Q: A lysine near the start of the target, a bacterial carrier domain-containing protein, meets both chains of this antibody Fv.

The target is: MEQKIIGIILHEVSELNEQLDHKVAIENGENAGLYGLTGVLDSLGLVTLIVAVEQAIEDELGLAISLADERAMSQKNSPFRTIGTLADYIVKVSQEEA

The starting antibody is: VH: EVQLVQSGAEVKKPGASVKVSCKASGYSFLFFNIYWVRQAPGQGLEWIGEILPVKGYTNFNEKFKSRATLTVDTSTSTAYLELSSLRSEDTAVYYCARGLFLKYWGQGTLVTVSS VL: DIQMTQSPSSLSASVGDRVTITCKASQNIGKFLAWFQQKPGKAPKGLIRSAGKLESGVPSRFSGSGSGTDFTLTISSLQPEDFATYYCQQAYNDRYTFGQGTKVEIK

The predicted pose of the binder on its target:
């Protein structure tokens, strides 16, 4: 499950990169920085990515999840820091929906 | 449109190996797993394994793990299943498929193992 | 491995009948279940993902329900093109297993 989610995130990041001046380093895989101190996305870029990932998760995995909600904001460590932390959070949320 | 086009039928002797190809089109090949499933004549479906092209990550049914090899060629968007040490019970139609819930299937490749 | 048990193994039905096929998992798989249709000499075709989500292009007479261990595929009004073998498959634990199949035959 986690590897499939990483693939989906990589796909959506690769699509978003076509529109970015400073691209997310998708060659770093799970360690690629998204948002925050080591990330390249601004708030608009992050929201754009989040919406695309939510839709792709529903399309590929049949799961309706929300990533921009109070639960995500209350995490001790931001789920949006890297591709890996986002994937881990999506796995966690998908288990709560089951 | 998503298409998975497989190589043609094969006839093999016991102990040989076979390599089946699956050429994908209509989607971003790198980021979505290819699944391999087989069906013996008159029988049900059996999962063999999966590969994520961008990472080369593989996951196998334990039954096949010692004999099956999954590879990809990203320049041609093609996945390969190689099955070694063939036995008569390996006679089956071999399918590639895409998506966690196997929405898209190749046309199948008949592999016949007979002496 | 998670065992998937379908019932019945075969059934005979007439056009227009309501057909119900069940699938039981040997452990809780949440909603990670798919249904497939396969006609003789053809590759399987996906019908239902996530226990109840209809795949695109699949007629609305097909529906799926269930969660956990007990799952149902229903055809509300059987059509001539629906005579086929139906399989369930679990996708819960990255070790995908299939039910043994249910053959739906013309009465």
């Amino acid at each position: 499950m986690e590897q499939k989610i990483i693939g989906i995130i990589l796909h959506e990041v690769s699509e978003l990169n076509e529109q970015l001046d400073h691209k997310v380093a998708i060659e770093n895989g799970e360690n690629a920085g998204l948002y925050g101190l080591t990330g390249v996305l601004d708030s608009l870029g992050l929201v754009t990515l989040i919406v695309a990932v939510e839709q792709a998760i529903e399309d590929e995995l049949g799961l309706a999840i929300s990533l921009a909600d109070e639960r995500a904001m209350s995490q001790k460590n931001s789920p949006f820091r890297t591709i890996g932390t986002l994937a881990d959070y999506i796995v966690k949320v998908s288990q709560e929906e089951a | 449109e998503v298409q998975l086009v497989q190589s043609g039928a094969e006839v093999k002797k016991p102990g040989a190996s076979v390599k089946v190809s699956c050429k994908a089109s209509g989607y971003s090949f790198l980021f979505f797993n290819i699944y391999w499933v087989r069906q013996a004549p008159g029988q049900g479906l059996e999962w063999i394994g999966e590969i994520l092209p961008v990472k080369g990550y593989t996951n196998f049914n334990e039954k096949f793990k010692s004999r099956a090899t999954l590879t990809v060629d990203t320049s041609t968007s093609t996945a390969y299943l190689e099955l070694s040490s063939l036995r008569s019970e390996d006679t089956a139609v071999y399918y590639c498929a895409r998506g966690l819930f196997l929405k898209y299937w190749g046309q199948g490749t008949l592999v016949t193992v007979s002496s | 491995d998670i065992q998937m048990t379908q019932s019945p193994s075969s059934l005979s039905a007439s056009v227009g009948d309501r057909v119900t096929i069940t699938c039981k998992a040997s452990q809780n798989i949440g909603k990670f279940l798919a249904w497939f249709q396969q006609k003789p000499g053809k590759a399987p075709k996906g019908l239902i993902r996530s226990a109840g989500k209809l795949e695109s292009g699949v007629p609305s007479r097909f529906s799926g329900s269930g969660s956990g261990t007990d799952f149902t595929l229903t055809i509300s009004s059987l059509q001539p093109e629906d005579f086929a073998t139906y399989y369930c498959q679990q996708a819960y634990n990255d070790r995908y297993t299939f039910g043994q199949g249910t053959k739906v035959e013309i009465k």

Numbering sequentially along each chain, not by an antibody scheme, what surrounds that lysine?

A: Target Lys4 forms salt bridges with heavy-chain Glu50 and light-chain Asp94, and a hydrogen bond with light-chain Tyr96. Elsewhere, the heavy chain covers target His11, Glu60 and Leu61. All structures and binding outcomes here are computed predictions, not measurements. Each mutant is made from, and compared with, the best design so far, called the parent.

Q: What happens with heavy-chain Ser28 to Thr, plus light-chain Phe32 to Tyr and Tyr96 to Phe?

A: The modelled interaction gets much weaker, and no reliable pose emerges. In the parent, these positions respectively hydrogen-bond to target His11, rest on Leu63 and hydrogen-bond to Lys4. Phe lacks the hydroxyl for that last bond, which may contribute.

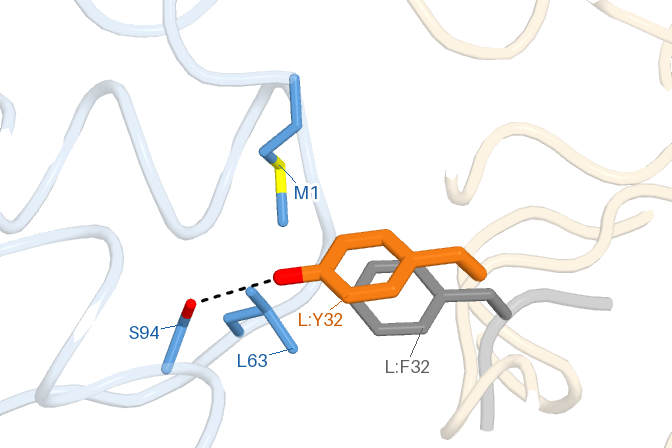
Light-chain Phe32 to Tyr near target Met1, Leu63 and Ser94, with the old side chain gray, the new orange and the target blue. Dashes in these pictures mark polar contacts in a single prediction; only those that persist from model to model count as bonds in the text.

Q: And heavy-chain Ser28 to Thr with light-chain Phe32 to Leu and Tyr96 to Phe?

A: This also falls far behind in the prediction, without a dependable pose. Leu keeps a hydrophobic group for target Leu63 but removes the ring. The two replacements shared with the previous mutant are suspects, though neither is isolated.

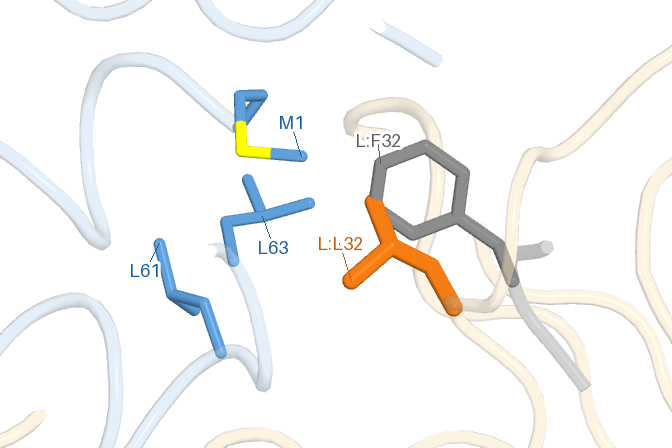
Light-chain Phe32 to Leu near target Met1, Leu61 and Leu63.

Q: What about heavy-chain Asn33 to Ile with light-chain Tyr96 to Val?

A: The pair is predicted to be very harmful. The Asn only grazes target Lys4, whereas the Tyr gives it a hydrogen bond that Val cannot. With the mutant's placement uncertain, that explanation remains an inference.

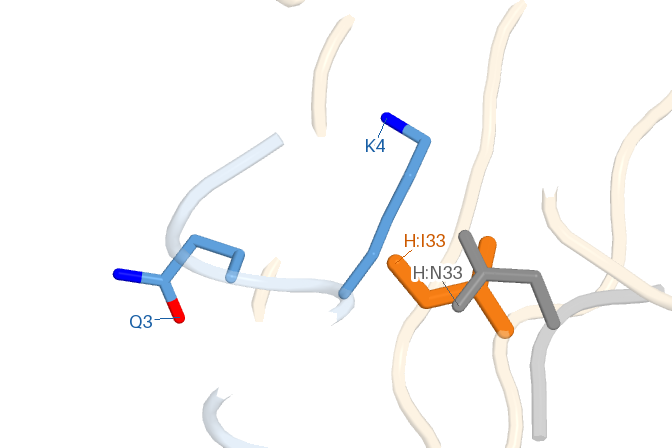
Heavy-chain Asn33 to Ile beside target Gln3 and Lys4.

Q: Heavy-chain Phe31 to Gln and Val54 to Ser, with light-chain Tyr96 to Ser?

A: Predicted binding drops sharply, leaving no trustworthy pose. The parent's Phe lies across target Leu10, His11 and Ser14, and its Val brushes Leu10. Polar replacements probably cover that patch poorly, and the light-chain Ser may be too short to reach target Lys4.

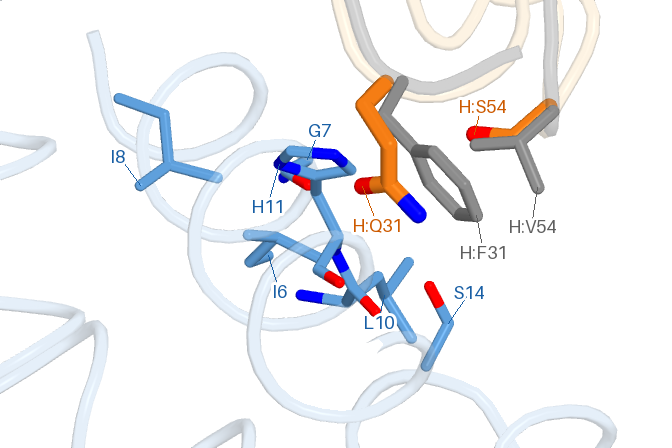
Heavy-chain Phe31 to Gln and Val54 to Ser, overlaid on the parent's pose near target Leu10, His11 and Ser14.

Q: How about heavy-chain Phe32 to Tyr and Val54 to Ile, with light-chain Gly30 to Arg?

A: This mutant comes out ahead in the prediction and becomes the parent. Tyr keeps the ring against target His11 and Glu60 while adding a hydrogen bond to His11. The larger Ile settles onto target Leu10, and Arg bonds to the backbone of target Ser94, where Gly has no steady contact. Heavy-chain Ser28 also gains packing against target His11. Any of these could help.

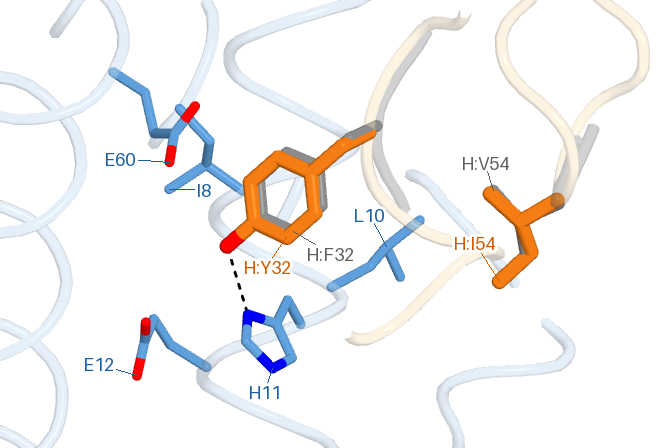
Heavy-chain Phe32 to Tyr and Val54 to Ile near target Leu10, His11 and Glu60.

Q: What do heavy-chain Asn33 to Phe and Leu100 to Phe do?

A: The modelled interaction gets stronger, so both carry forward. Heavy-chain Phe33 lies against target Gln3 and Lys4. Heavy-chain Phe100 retains target Lys4 and Leu61, adds Met1, and bonds through its own backbone to Glu60. The rings plausibly fill space around the lysine's hydrocarbon stem. Meanwhile, heavy-chain Leu52 and Ile54 let go of target Gln3 and Leu10, and light-chain Arg30 shifts its bond to the backbone of target Gln95.

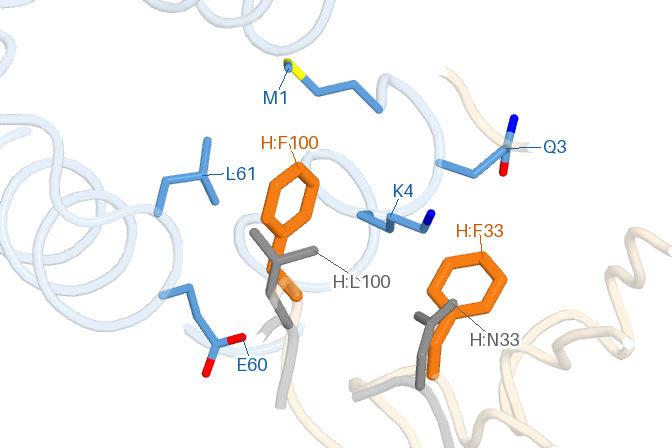
Heavy-chain Asn33 to Phe and Leu100 to Phe among target Met1, Gln3, Lys4, Glu60 and Leu61.

Q: And heavy-chain Phe31 to Asp and Arg98 to Thr, with light-chain Ser50 to Tyr?

A: Together they are predicted to be very harmful, with no clear binding arrangement. Asp puts charge where a ring covers target Leu10, Thr cannot keep the salt bridge to target Glu60, and Tyr may crowd the spot where Ser bonds to target Leu61's backbone. These effects cannot be separated.

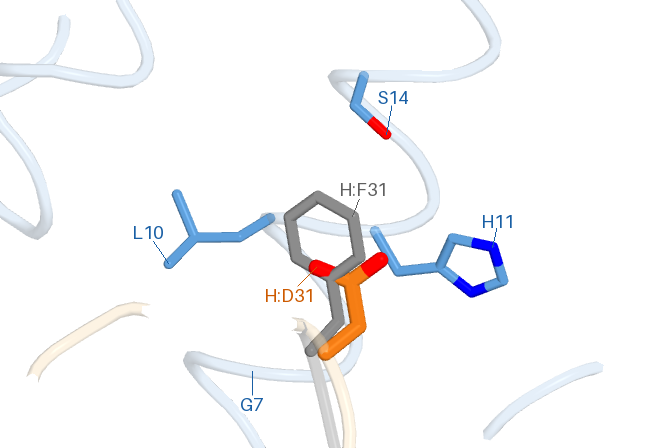
Heavy-chain Phe31 to Asp, overlaid on the parent's pose near target Leu10, His11 and Ser14.

Q: Heavy-chain Leu52 to Lys, with light-chain Arg30 to Met and Phe32 to Val?

A: The prediction puts this far behind, and its pose is unresolved. Lys brings charge to a contact with target Gly7, and Met cannot make Arg's bond to target Gln95. Val is probably too small to replace a ring touching target Met1, Leu63, Gln95 and Ala98.

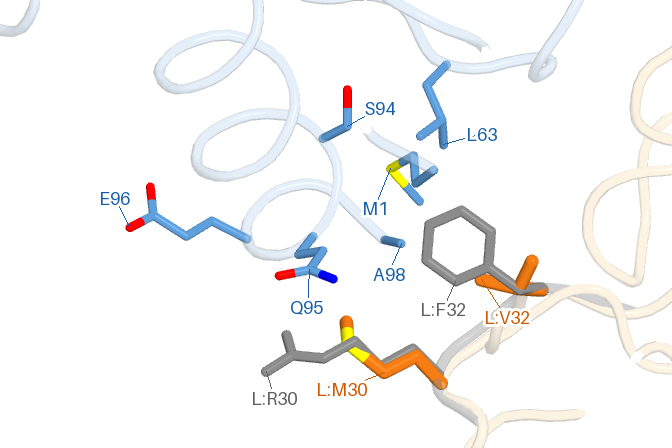
Light-chain Arg30 to Met and Phe32 to Val, overlaid on the parent's pose near target Met1, Leu63, Gln95 and Ala98.

Q: What about heavy-chain Phe100 to Pro and Phe101 to Tyr?

A: Modelled binding becomes much weaker, with no convincing pose. Both parent rings touch target Leu61. Pro removes a ring, constrains the loop and lacks the backbone NH that may supply the bond to target Glu60. Tyr's added hydroxyl could also matter.

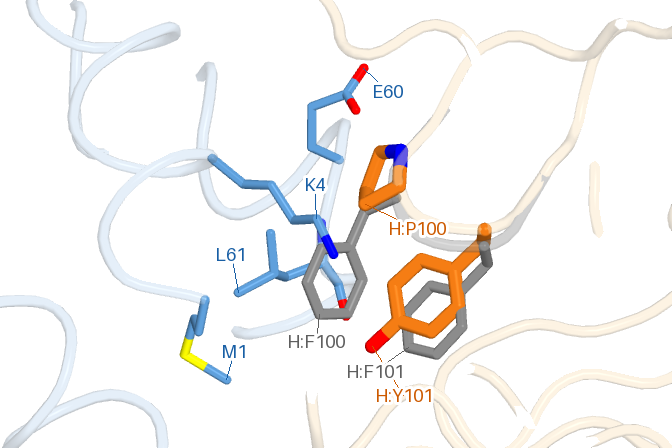
Heavy-chain Phe100 to Pro and Phe101 to Tyr, overlaid on the parent's pose near target Glu60 and Leu61.

Q: How do heavy-chain Arg98 to Lys and light-chain Arg30 to Lys fare?

A: They are predicted to be helpful, and this mutant becomes the parent. The heavy-chain Lys preserves the salt bridge to target Glu60. The light-chain Lys keeps the backbone bond to target Gln95 and trades packing there for a side-chain hydrogen bond. Light-chain Arg49 gains a bond to target Asp59's backbone, and light-chain Lys53 meets target Gly62. The smaller charged tip may fit better at either site.

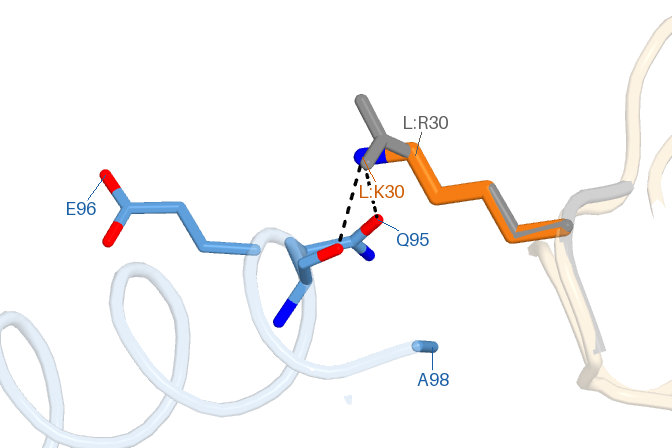
Light-chain Arg30 to Lys beside target Gln95, Glu96 and Ala98.

Q: And heavy-chain Tyr32 to Arg and Phe101 to Arg?

A: The modelled interaction weakens greatly, and the antibody cannot be placed reliably. The parent's rings cover target His11, Glu60 and Leu61. Flexible, charged side chains probably replace that packing poorly, even with an acid nearby.

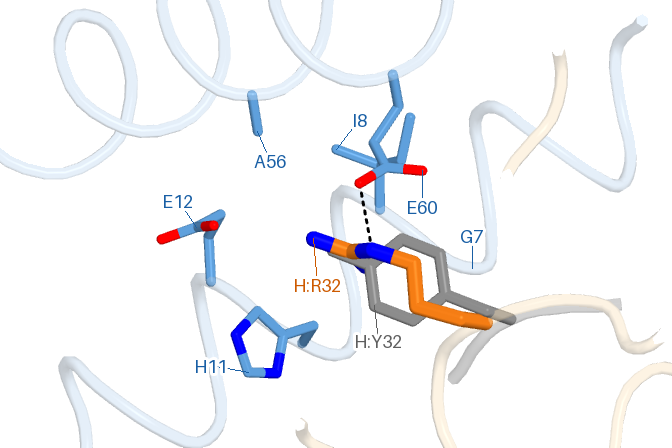
Heavy-chain Tyr32 to Arg near target His11, Glu12 and Glu60.

Q: Light-chain Phe32 to Tyr and Ser50 to Leu?

A: These are predicted to be harmless but bring no gain, so the parent stays. Tyr exchanges contact with target Leu63 for a bond to Ser94's backbone. Leu gives up the bond to target Leu61 and picks up Leu63, while light-chain Arg49 loses its bond to target Glu58. The trades appear to cancel.

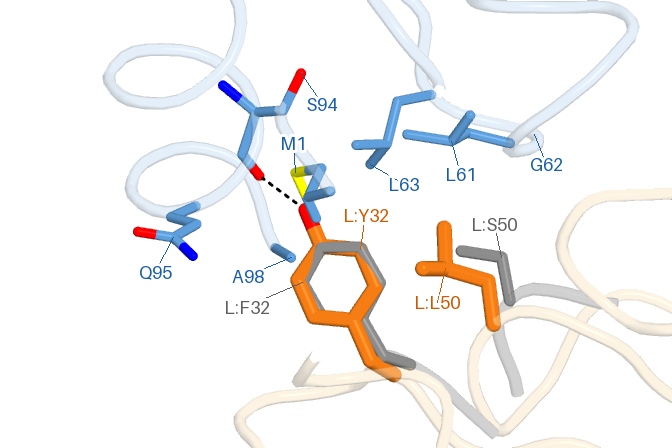
Light-chain Phe32 to Tyr and Ser50 to Leu near target Leu61, Leu63 and Ser94.

Q: What follows from heavy-chain Tyr57 to Val and Phe101 to His?

A: The prediction is about level, and neither is kept. Val nearly loses Tyr's contact with target Gln3. His still rests on target Leu61 and bonds to its backbone, while light-chain Ser50 loses its own bond there. A polar ring seems acceptable here.

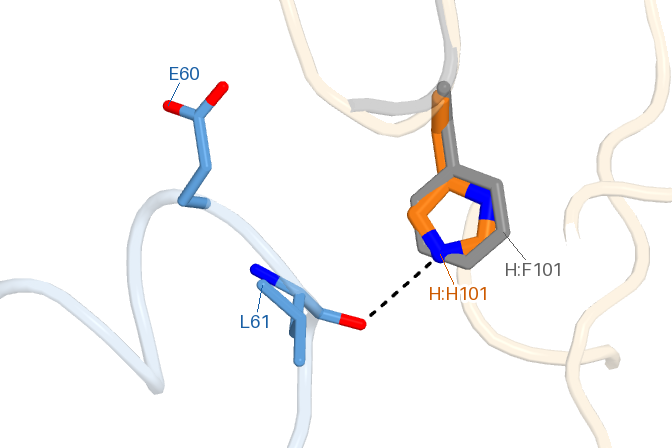
Heavy-chain Phe101 to His beside target Glu60 and Leu61.

Q: And light-chain Lys30 to Met with Ser50 to Leu?

A: Modelled binding hardly changes, so the parent remains. Hydrogen bonds to target Gln95, Leu61 and Glu58 disappear, but Met lies along target Gln95 and Ala98, and Leu against Gly62 and Leu63. Packing apparently compensates.

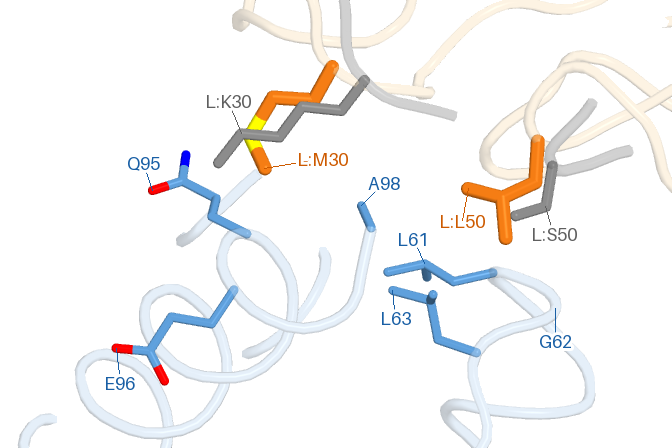
Light-chain Lys30 to Met and Ser50 to Leu near target Gly62, Leu63, Gln95 and Ala98.

Q: Heavy-chain Phe100 to Leu with light-chain Tyr96 to Phe?

A: This comes out behind in the prediction. Leu keeps the same target partners, but the new Phe loses the hydrogen bond to target Lys4, making the missing hydroxyl a likely, though unisolated, cause. Light-chain Phe32 and Ser50 also slip off target Leu63 and Gly62.

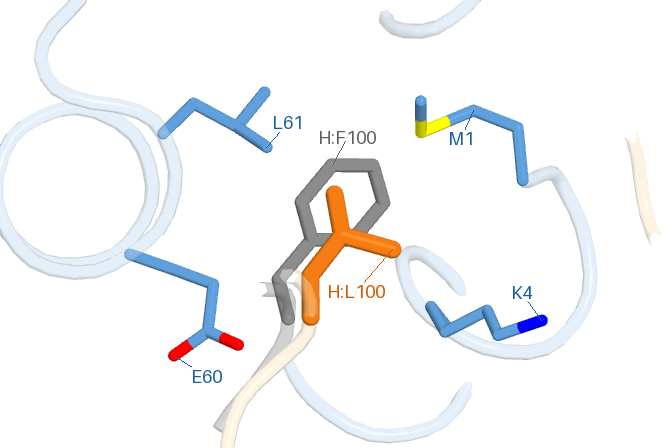
Heavy-chain Phe100 to Leu among target Met1, Lys4, Glu60 and Leu61.

Q: What about heavy-chain Tyr32 to Phe and Phe33 to Asn, with light-chain Lys30 to Gly?

A: The modelled interaction gets weaker. Restoring these starting residues removes their hydrogen bonds to target His11 and Gln95 and reduces packing on Glu60, Gln3 and Lys4. Bonds elsewhere to target Gln3, Lys4 and Glu58 also vanish, so the cost may be widely shared.

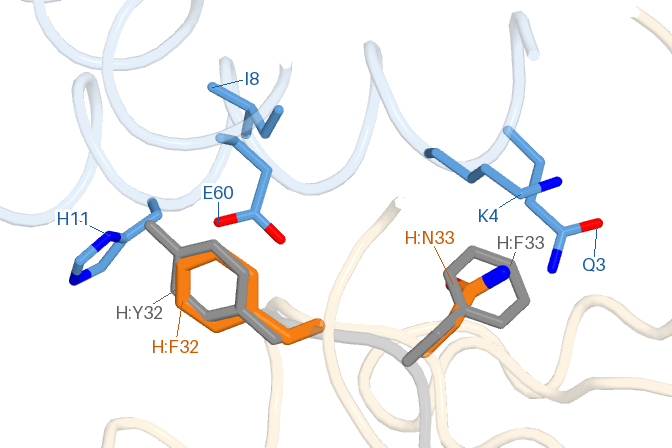
Heavy-chain Tyr32 to Phe and Phe33 to Asn near target Gln3, Lys4, His11 and Glu60.

Q: Which design leads overall?

A: The one carrying heavy-chain Tyr32, Phe33, Ile54, Lys98 and Phe100, plus light-chain Lys30. It comes out far ahead of the start in the prediction, with a confidently modelled interface.

Its sequence is: VH: EVQLVQSGAEVKKPGASVKVSCKASGYSFLFYFIYWVRQAPGQGLEWIGEILPIKGYTNFNEKFKSRATLTVDTSTSTAYLELSSLRSEDTAVYYCAKGFFLKYWGQGTLVTVSS VL: DIQMTQSPSSLSASVGDRVTITCKASQNIKKFLAWFQQKPGKAPKGLIRSAGKLESGVPSRFSGSGSGTDFTLTISSLQPEDFATYYCQQAYNDRYTFGQGTKVEIK

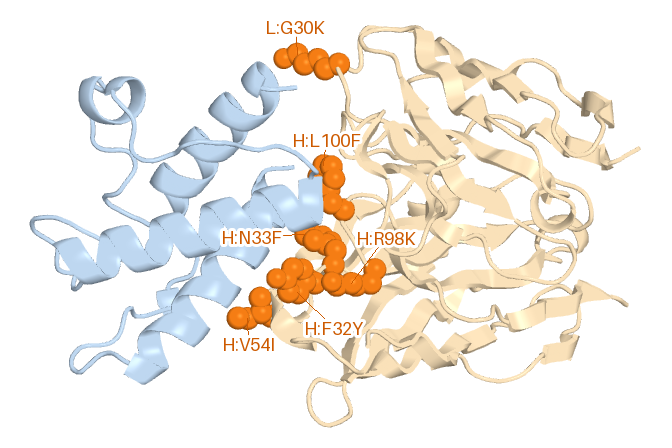
The final complex, with the target pale blue, the antibody pale orange and side chains that differ from the start as orange spheres.

Q: What does this target want from a binder?

A: The predictions favor aromatic packing supported by well-placed polar groups. Around target Lys4, that means rings at heavy-chain 33, 35 and 100, an acid at heavy-chain 50, and the hydroxyl of light-chain Tyr96. Target His11 suits heavy-chain Ser28, Phe31 and Tyr32. Target Glu60 pairs with a positive charge at heavy-chain 98, and target Leu61 accepts Phe or His at heavy-chain 101. Light-chain 30 and 50 appear more forgiving, allowing packing in place of hydrogen bonds.

The predictions disfavor replacing light-chain Tyr96, putting charges in place of the rings at heavy-chain 31, 32 and 101, and Pro at heavy-chain 100. Each of those warnings rests on mutants with several replacements.